The binder covered a surface made of an exposed strand edge near the target's N terminus, a neighbouring turn between strands, and one face of the C-terminal helix. The target was UPF0235 protein A3E88_03555 from Legionellales bacterium RIFCSPHIGHO2_12_FULL_35_11, and the binder was a nanobody. All structures and binding effects described here came from computation, and none was measured.

Target sequence: MKSDLQLKIYLQPGAKKSEIVGKHGECVKIKVQSQPVDGKANEALINFLSEKFSIAKSSISITAGLKSRFKTICIKNCDEQCGIQIQKILNGEL

Starting nanobody: QVQLVESGGGLVQAGGSLRLSCAASGRSISDFHMGWFRQAPGKEREFVAAIRWDGIIEYYADSVKGRFTISRDNAKNTVYLQMNSLKPEDTAVYYCAALGRSVLNQLLEGNYDYWGQGTQVTVSS

Predicted complex (target, then binder):
Amino acid sequence: MKSDLQLKIYLQPGAKKSEIVGKHGECVKIKVQSQPVDGKANEALINFLSEKFSIAKSSISITAGLKSRFKTICIKNCDEQCGIQIQKILNGEL
Amino acid sequence: QVQLVESGGGLVQAGGSLRLSCAASGRSISDFHMGWFRQAPGKEREFVAAIRWDGIIEYYADSVKGRFTISRDNAKNTVYLQMNSLKPEDTAVYYCAALGRSVLNQLLEGNYDYWGQGTQVTVSS
């Protein structure tokens, strides 16, 4: 079974290193190493998630909050193994 | 040990909207991943949507993405399914289900621990 997985993010640009920081309400708080402009921060977020979750950048999109710190990330065609891997990583970081 | 009661189903014309509710009692929904499944006559029950116990991840079947939204309200101990742009193909009995929050797999499968009785949704053309 495959599904679209939507992840709620609170994004903070301008960090020295990209990292998952914890929770911010019902969002995962992520700091990214980027200039504090929307396009650069969004690109850094996608790159970070691609590397962190070991998934293709092409499967990741920002479906809400392009100009907001509160973002919804869609990971397309996430099978059960992909979903388990993401949850394990998040459980270890949060 | 948790009881789930769905409501909000009914008859609606294609293109319309419905909001289903799943009221939980006995335990807090914060202990569970929550899911919606549906079953049309003569078909196997299929996954619709799920939301992680802490709300940070939502899952959607391809057939409903962009049209349906799952949400949770822990204060009301209730999970919702907002269904927009309804199609005749969405006609089914919709079931709410709960899965213990320590389980990482099976969120998309019909092996949840607790199930509601279902609510009928009928979409006419």

Residues were numbered sequentially along each chain, without an antibody numbering scheme. Every swap was made in the binder, and each mutant was compared with the working design, the best one up to that point.

## Mutant 1: p.Ile56Asn

With p.Ile56Asn in CDR2, the modelled interface deteriorated sharply. Ile56 had formed a backbone hydrogen bond with target Lys8 while its side chain lay against target Glu26, Cys27 and Val28. The mutant could not be placed on the target with confidence. Asparagine can make the same backbone bond, so the likelier cause was the loss of nonpolar packing. The starting design was retained.

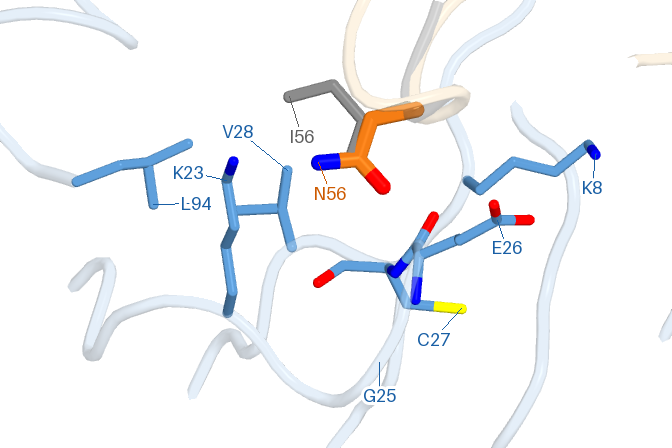
The p.Ile56Asn mutant laid onto the earlier pose, with the old side chain in gray, the new one in orange, and target residues including Lys8, Glu26, Cys27 and Val28 in blue. Throughout, dashed lines are the polar contacts of just the one model drawn; the text follows the consensus of the predictions, so the two can differ.

## Mutant 2: p.Tyr59Phe

Predicted affinity was higher after p.Tyr59Phe in CDR2. Tyr59 had rested on target Leu5 and hydrogen-bonded to target Gln87. Phenylalanine kept the Leu5 contact without that bond, and binder Arg52 now packed against Gln87. The ring therefore seemed to be the useful part, with the hydroxyl dispensable. This mutant became the working design.

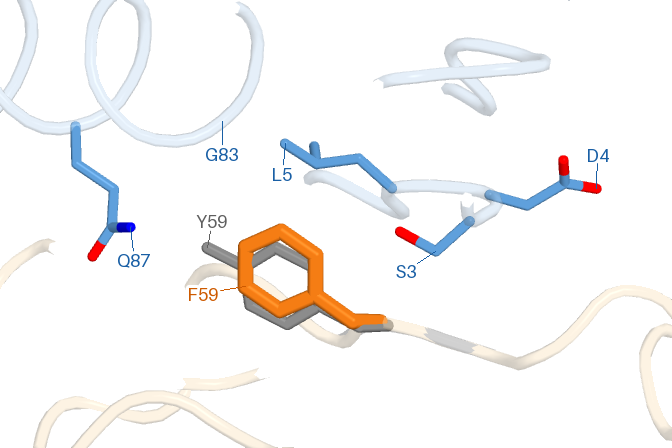
The p.Tyr59Phe swap beside target residues including Leu5, Gly83 and Gln87.

## Mutant 3: p.Ile57Leu

The CDR2 swap p.Ile57Leu left predicted affinity about the same. Ile57 had touched target Leu5 and Leu90, bridging strand and helix. Leucine kept these contacts and also reached target Leu7. This hydrophobic patch apparently accepted either shape, and Ile57 stayed.

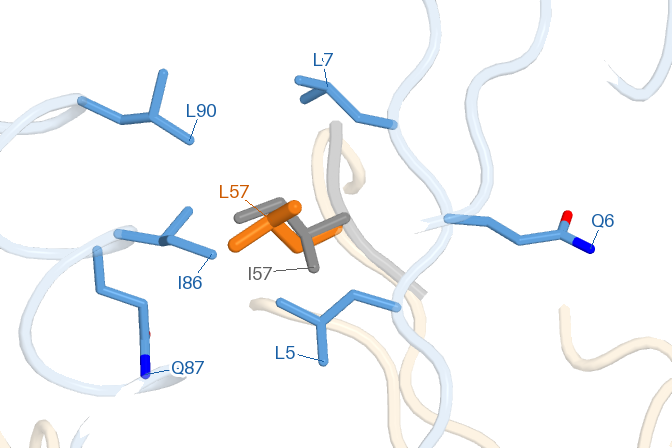
The p.Ile57Leu swap among target residues including Leu5, Leu7 and Leu90.

## Mutant 4: p.Arg52Asn

For p.Arg52Asn in CDR2, predicted affinity was lower. Arg52 had hydrogen-bonded to Gln87 and Asn91 on the target helix, whereas the shorter asparagine made no lasting contact. Binder Asp54 also lost its salt bridge to target Lys23, and Ile56 its backbone bond to target Lys8, although Ile56, Ile57 and Phe59 picked up new packing. Arginine's reach may have helped seat the whole loop, and it was kept.

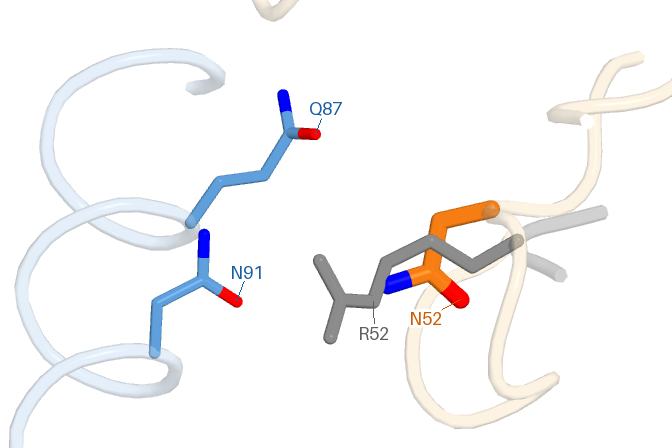
The p.Arg52Asn swap facing target Gln87 and Asn91.

## Mutant 5: p.Arg52Thr and p.Glu58His

Combining p.Arg52Thr and p.Glu58His in CDR2 made the modelled interface deteriorate severely. Arg52 had bonded to the target helix, while Glu58 had paired its backbone with target Gln6 and formed a salt bridge with target Lys8. No reliable binding arrangement emerged for the mutant. Threonine lacks arginine's length and histidine lacks glutamate's negative charge, so either or both could have been responsible. Neither was adopted.

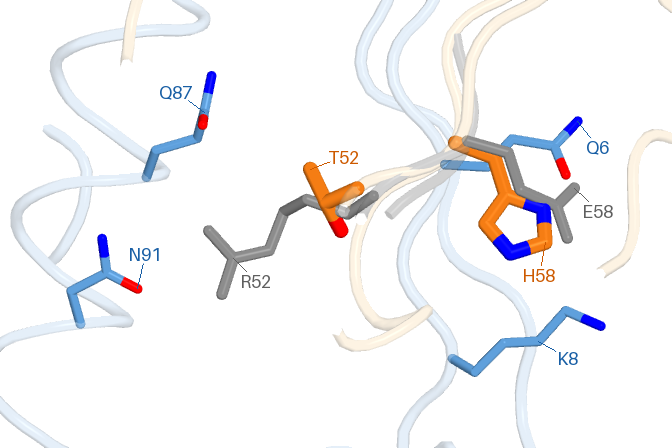
The p.Arg52Thr and p.Glu58His swaps with target Gln6, Lys8, Gln87 and Asn91.

## Mutant 6: p.Gly100Arg

The modelled interface improved with p.Gly100Arg in CDR3. Neither glycine nor arginine touched the target consistently, so the contacts did not explain the gain. An indirect effect on loop shape or overall charge was possible. Arg100 joined Phe59 in the working design.

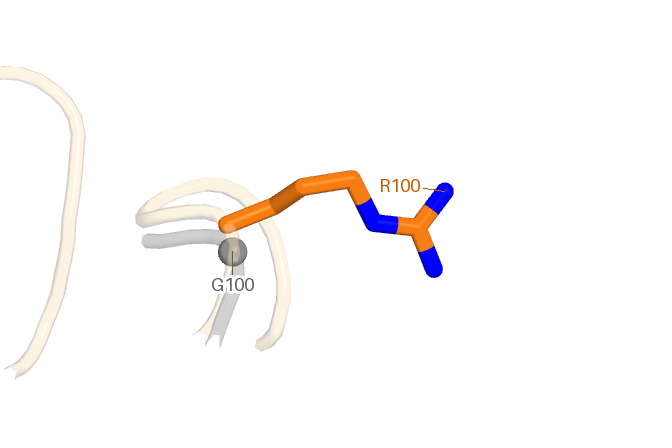
The p.Gly100Arg swap, with no target residue close enough to be drawn.

## Mutant 7: p.Asp54Phe

Introducing p.Asp54Phe into CDR2 gave much lower predicted affinity. Asp54 had lain against target Lys23 and formed a salt bridge with it, and with phenylalanine there the binder's position became uncertain. A bulky, uncharged ring was presumably a poor partner for the lysine, and may also have disturbed the CDR2 turn. Asp54 remained.

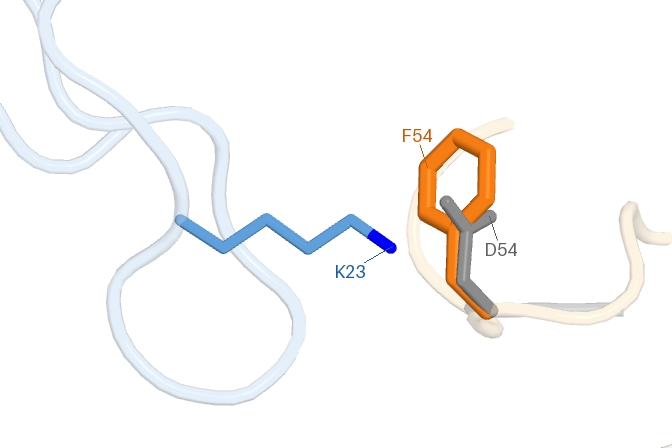
The p.Asp54Phe mutant laid onto the earlier pose, next to target Lys23.

## Mutant 8: p.Glu58Pro

After p.Glu58Pro in CDR2, the modelled interface deteriorated markedly. Glu58 had supplied backbone pairing with target Gln6 and a salt bridge to target Lys8, and the mutant yielded no trustworthy complex. Proline has neither a backbone NH nor a charge, so it probably undermined both interactions. The swap was discarded.

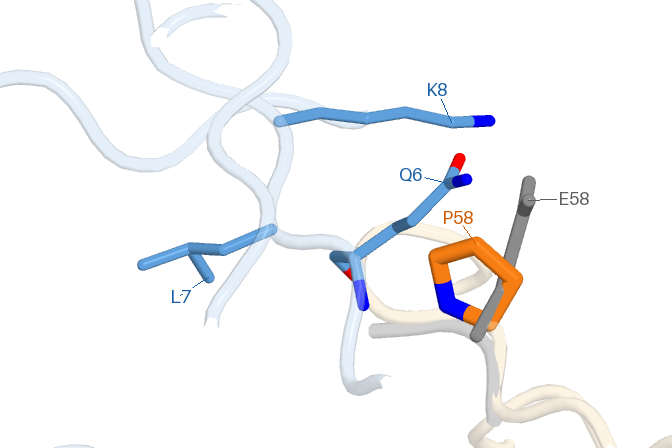
The p.Glu58Pro mutant laid onto the earlier pose, alongside target Gln6, Leu7 and Lys8.

## Mutant 9: p.Phe59Ser

Predicted affinity was far lower with p.Phe59Ser in CDR2. Phe59 had covered target Leu5, but serine held no persistent contact and the binder settled in a different pose. Since tyrosine and phenylalanine had both packed here, a large nonpolar surface seemed to help hold the binder in place. The working design kept Phe59.

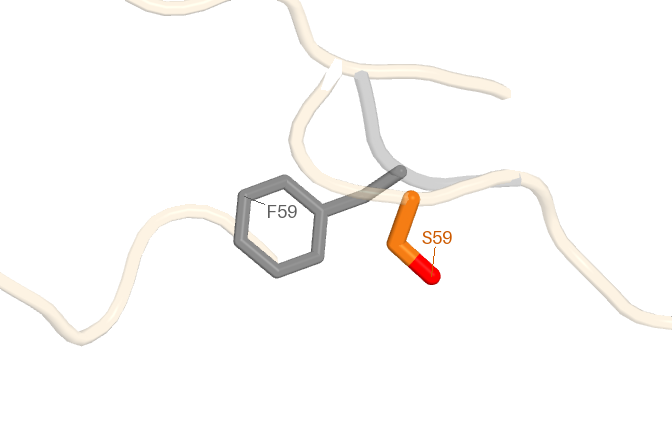
The p.Phe59Ser swap, with the old binder laid onto the new pose and no target residue near enough to be drawn.

## Mutant 10: p.Leu104Tyr and p.Gln106Leu

Together, p.Leu104Tyr and p.Gln106Leu in CDR3 improved the modelled interface greatly. In the working design, Leu104 had only grazed target Gln87 and Asn91. Tyr104 lay against target Ile84, Gln87, Lys88 and Glu93, bonded to Gln87 through its backbone, and hydrogen-bonded to Asn91 and Glu93. Position 106 stayed peripheral, exchanging a faint contact with target Glu80 for one with Gln87.

Elsewhere, binder Asn105 gained a hydrogen bond and packing with target Glu80, Ile56 reached target Lys23, and Glu109 no longer sat close to the like-charged Glu80. Arg52 lost its bond to Asn91. Tyrosine's broad ring and polar tip looked well suited to this partly polar helix face, but the gain could not be assigned to either swap alone. Both were carried forward.

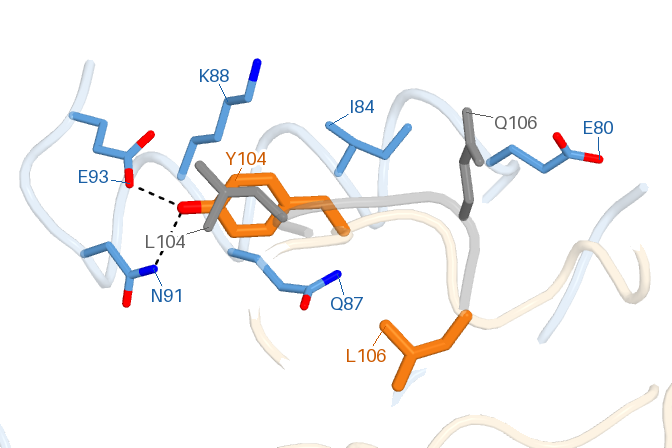
The p.Leu104Tyr and p.Gln106Leu swaps with target Glu80, Ile84, Gln87, Lys88, Asn91 and Glu93.

## Mutant 11: p.Phe59Val and p.Tyr104Arg

Pairing p.Phe59Val in CDR2 with p.Tyr104Arg in CDR3 lowered predicted affinity. Where Phe59 had packed on target Leu5, valine only brushed Ser3, Asp4 and Leu5. Arg104 kept much of tyrosine's helix contact and formed a salt bridge with target Glu93, but lacked the bond to Asn91. Binder Arg52 also lost its hydrogen bond to target Gln87, and Ile57 its contact with target Leu7. Thinner packing at position 59 would fit the serine result, though the swaps were not separated. Both were dropped.

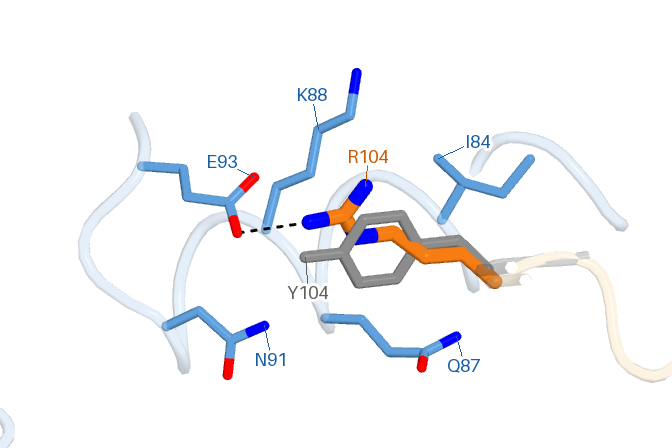
The p.Tyr104Arg swap with target Ile84, Gln87, Lys88, Asn91 and Glu93.

## Mutant 12: p.Gly55Ala

The modelled interface was essentially as good with p.Gly55Ala in CDR2 as without it. Gly55 had lightly touched target Lys8 and Glu26, and alanine's methyl group packed against Glu26. There was evidently room for a side chain, but this small contact brought no clear benefit, so glycine stayed.

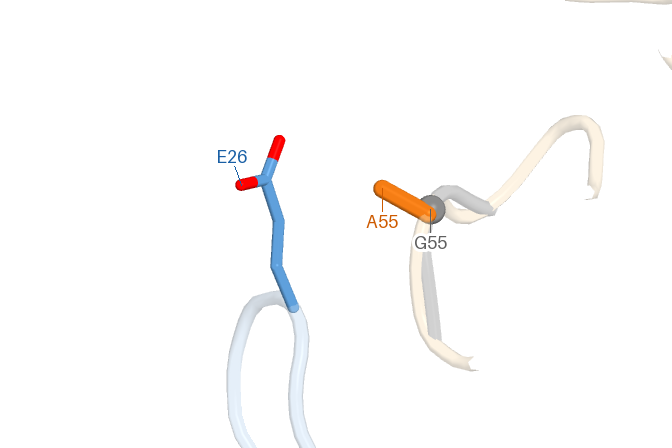
The p.Gly55Ala swap next to target Glu26.

## Mutant 13: p.Gly55Asn

Predicted affinity held steady with p.Gly55Asn. Unlike glycine, asparagine both packed against target Glu26 and hydrogen-bonded to it. A bond to this loop residue may have done little more than replace one to water. The swap was not taken up.

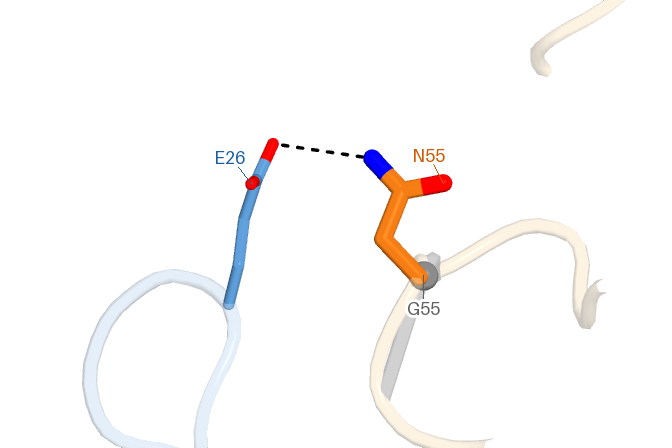
The p.Gly55Asn swap beside target Glu26.

## Mutant 14: p.Asn105Leu

The CDR3 swap p.Asn105Leu made the modelled interface deteriorate substantially. Asn105 had packed against target Glu80 and Ile84 and hydrogen-bonded to Glu80. Leucine preserved the packing but could not make that bond. Binder Tyr104 also lost hold of target Glu93, and Ile56 of target Lys23, while Arg52 regained its bond to Asn91. The amide probably both satisfied the nearby carboxylate and helped position CDR3. Asn105 was retained.

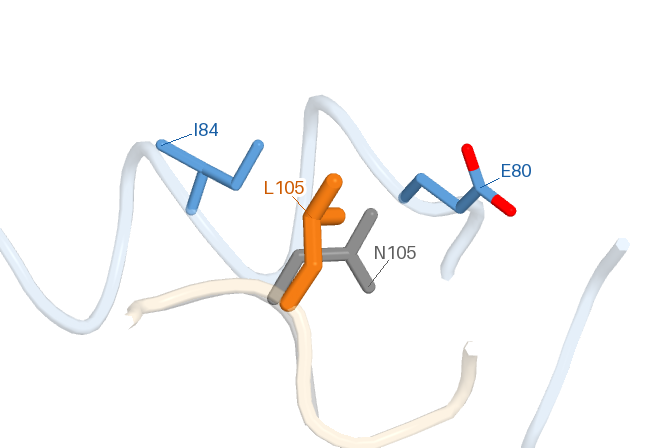
The p.Asn105Leu swap against target Glu80 and Ile84.

## Mutant 15: p.Gly55Arg

With p.Gly55Arg in CDR2, predicted affinity was roughly unchanged. Arginine replaced glycine's faint contacts with packing and a salt bridge to target Glu26. As with alanine and asparagine, the added contact brought no advantage, suggesting that this edge of the site contributed little. Gly55 remained.

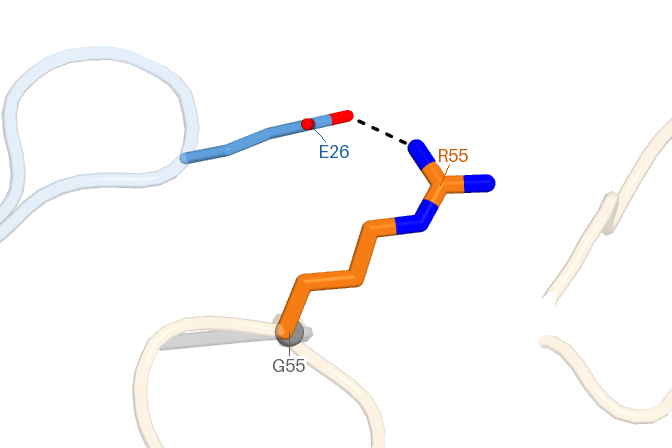
The p.Gly55Arg swap with target Glu26.

## Mutant 16: p.Trp53Gln

The modelled interface neither improved nor deteriorated appreciably with p.Trp53Gln in CDR2. Trp53 had leaned on target Lys23. Glutamine made no stable contact, while binder Phe59 gained packing against target Gln87. The tryptophan contact appeared expendable, but the swap offered no gain and was left out.

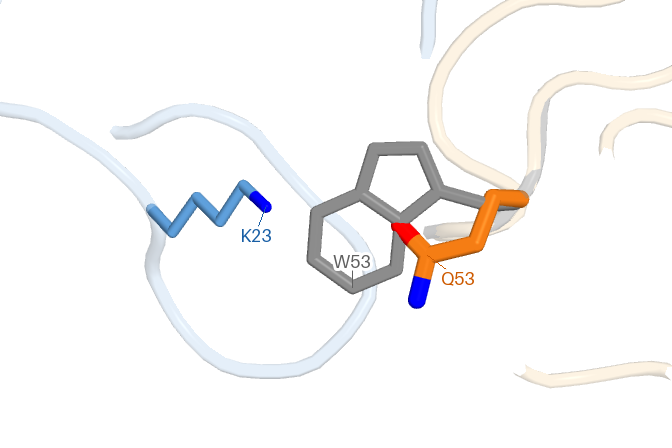
The p.Trp53Gln swap near target Lys23.

## The final design

The best design overall was mutant 10, carrying p.Tyr59Phe, p.Gly100Arg, p.Leu104Tyr and p.Gln106Leu. Its predicted affinity was far higher than that of the starting nanobody, and its interface was modelled with confidence.

Final nanobody: QVQLVESGGGLVQAGGSLRLSCAASGRSISDFHMGWFRQAPGKEREFVAAIRWDGIIEFYADSVKGRFTISRDNAKNTVYLQMNSLKPEDTAVYYCAALRRSVYNLLLEGNYDYWGQGTQVTVSS

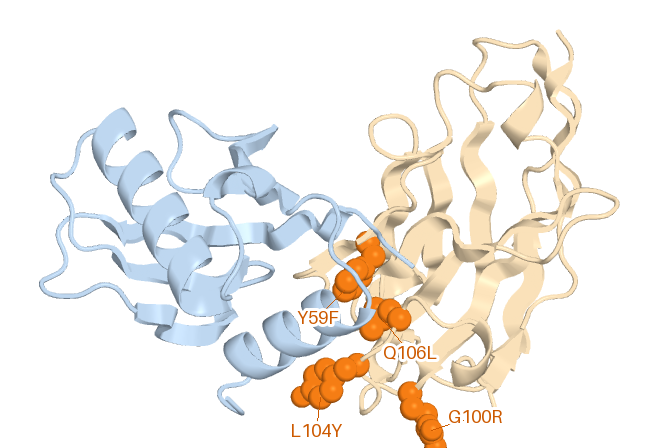
The whole final complex, with the target in pale blue, the binder in pale orange, and the side chains that differ from the start as orange spheres.

## What the predictions favored

Along the target's strand edge, the predictions favored backbone pairing of binder Ile56, Glu58 and framework Tyr60 with target Lys8, Gln6 and Asp4, respectively. The accompanying side chains were hydrophobic: isoleucine at 56 against target Cys27 and Val28, isoleucine or leucine at 57 against Leu5, Leu7 and Leu90, and an aromatic ring at 59 over Leu5, preferably phenylalanine. Acidic residues at binder 54 and 58 matched target Lys23 and Lys8.

On the helix, the predictions favored long, polar Arg52 reaching target Gln87, and the Asn105 amide bonding to target Glu80. Tyr104 spread across the helix face to target Asn91 and Glu93, though its benefit was seen only together with Leu106. Arg100 helped without an identifiable contact.

The swaps to avoid were those that shortened binder residue 52, put a small polar group at 56 or 59, placed proline in the paired strand at 58, or replaced the polar side chain at 54 or 105 with a hydrophobic one. Positions 53 and 55 tolerated the changes tried, and extra contacts with target Glu26 did not raise predicted affinity.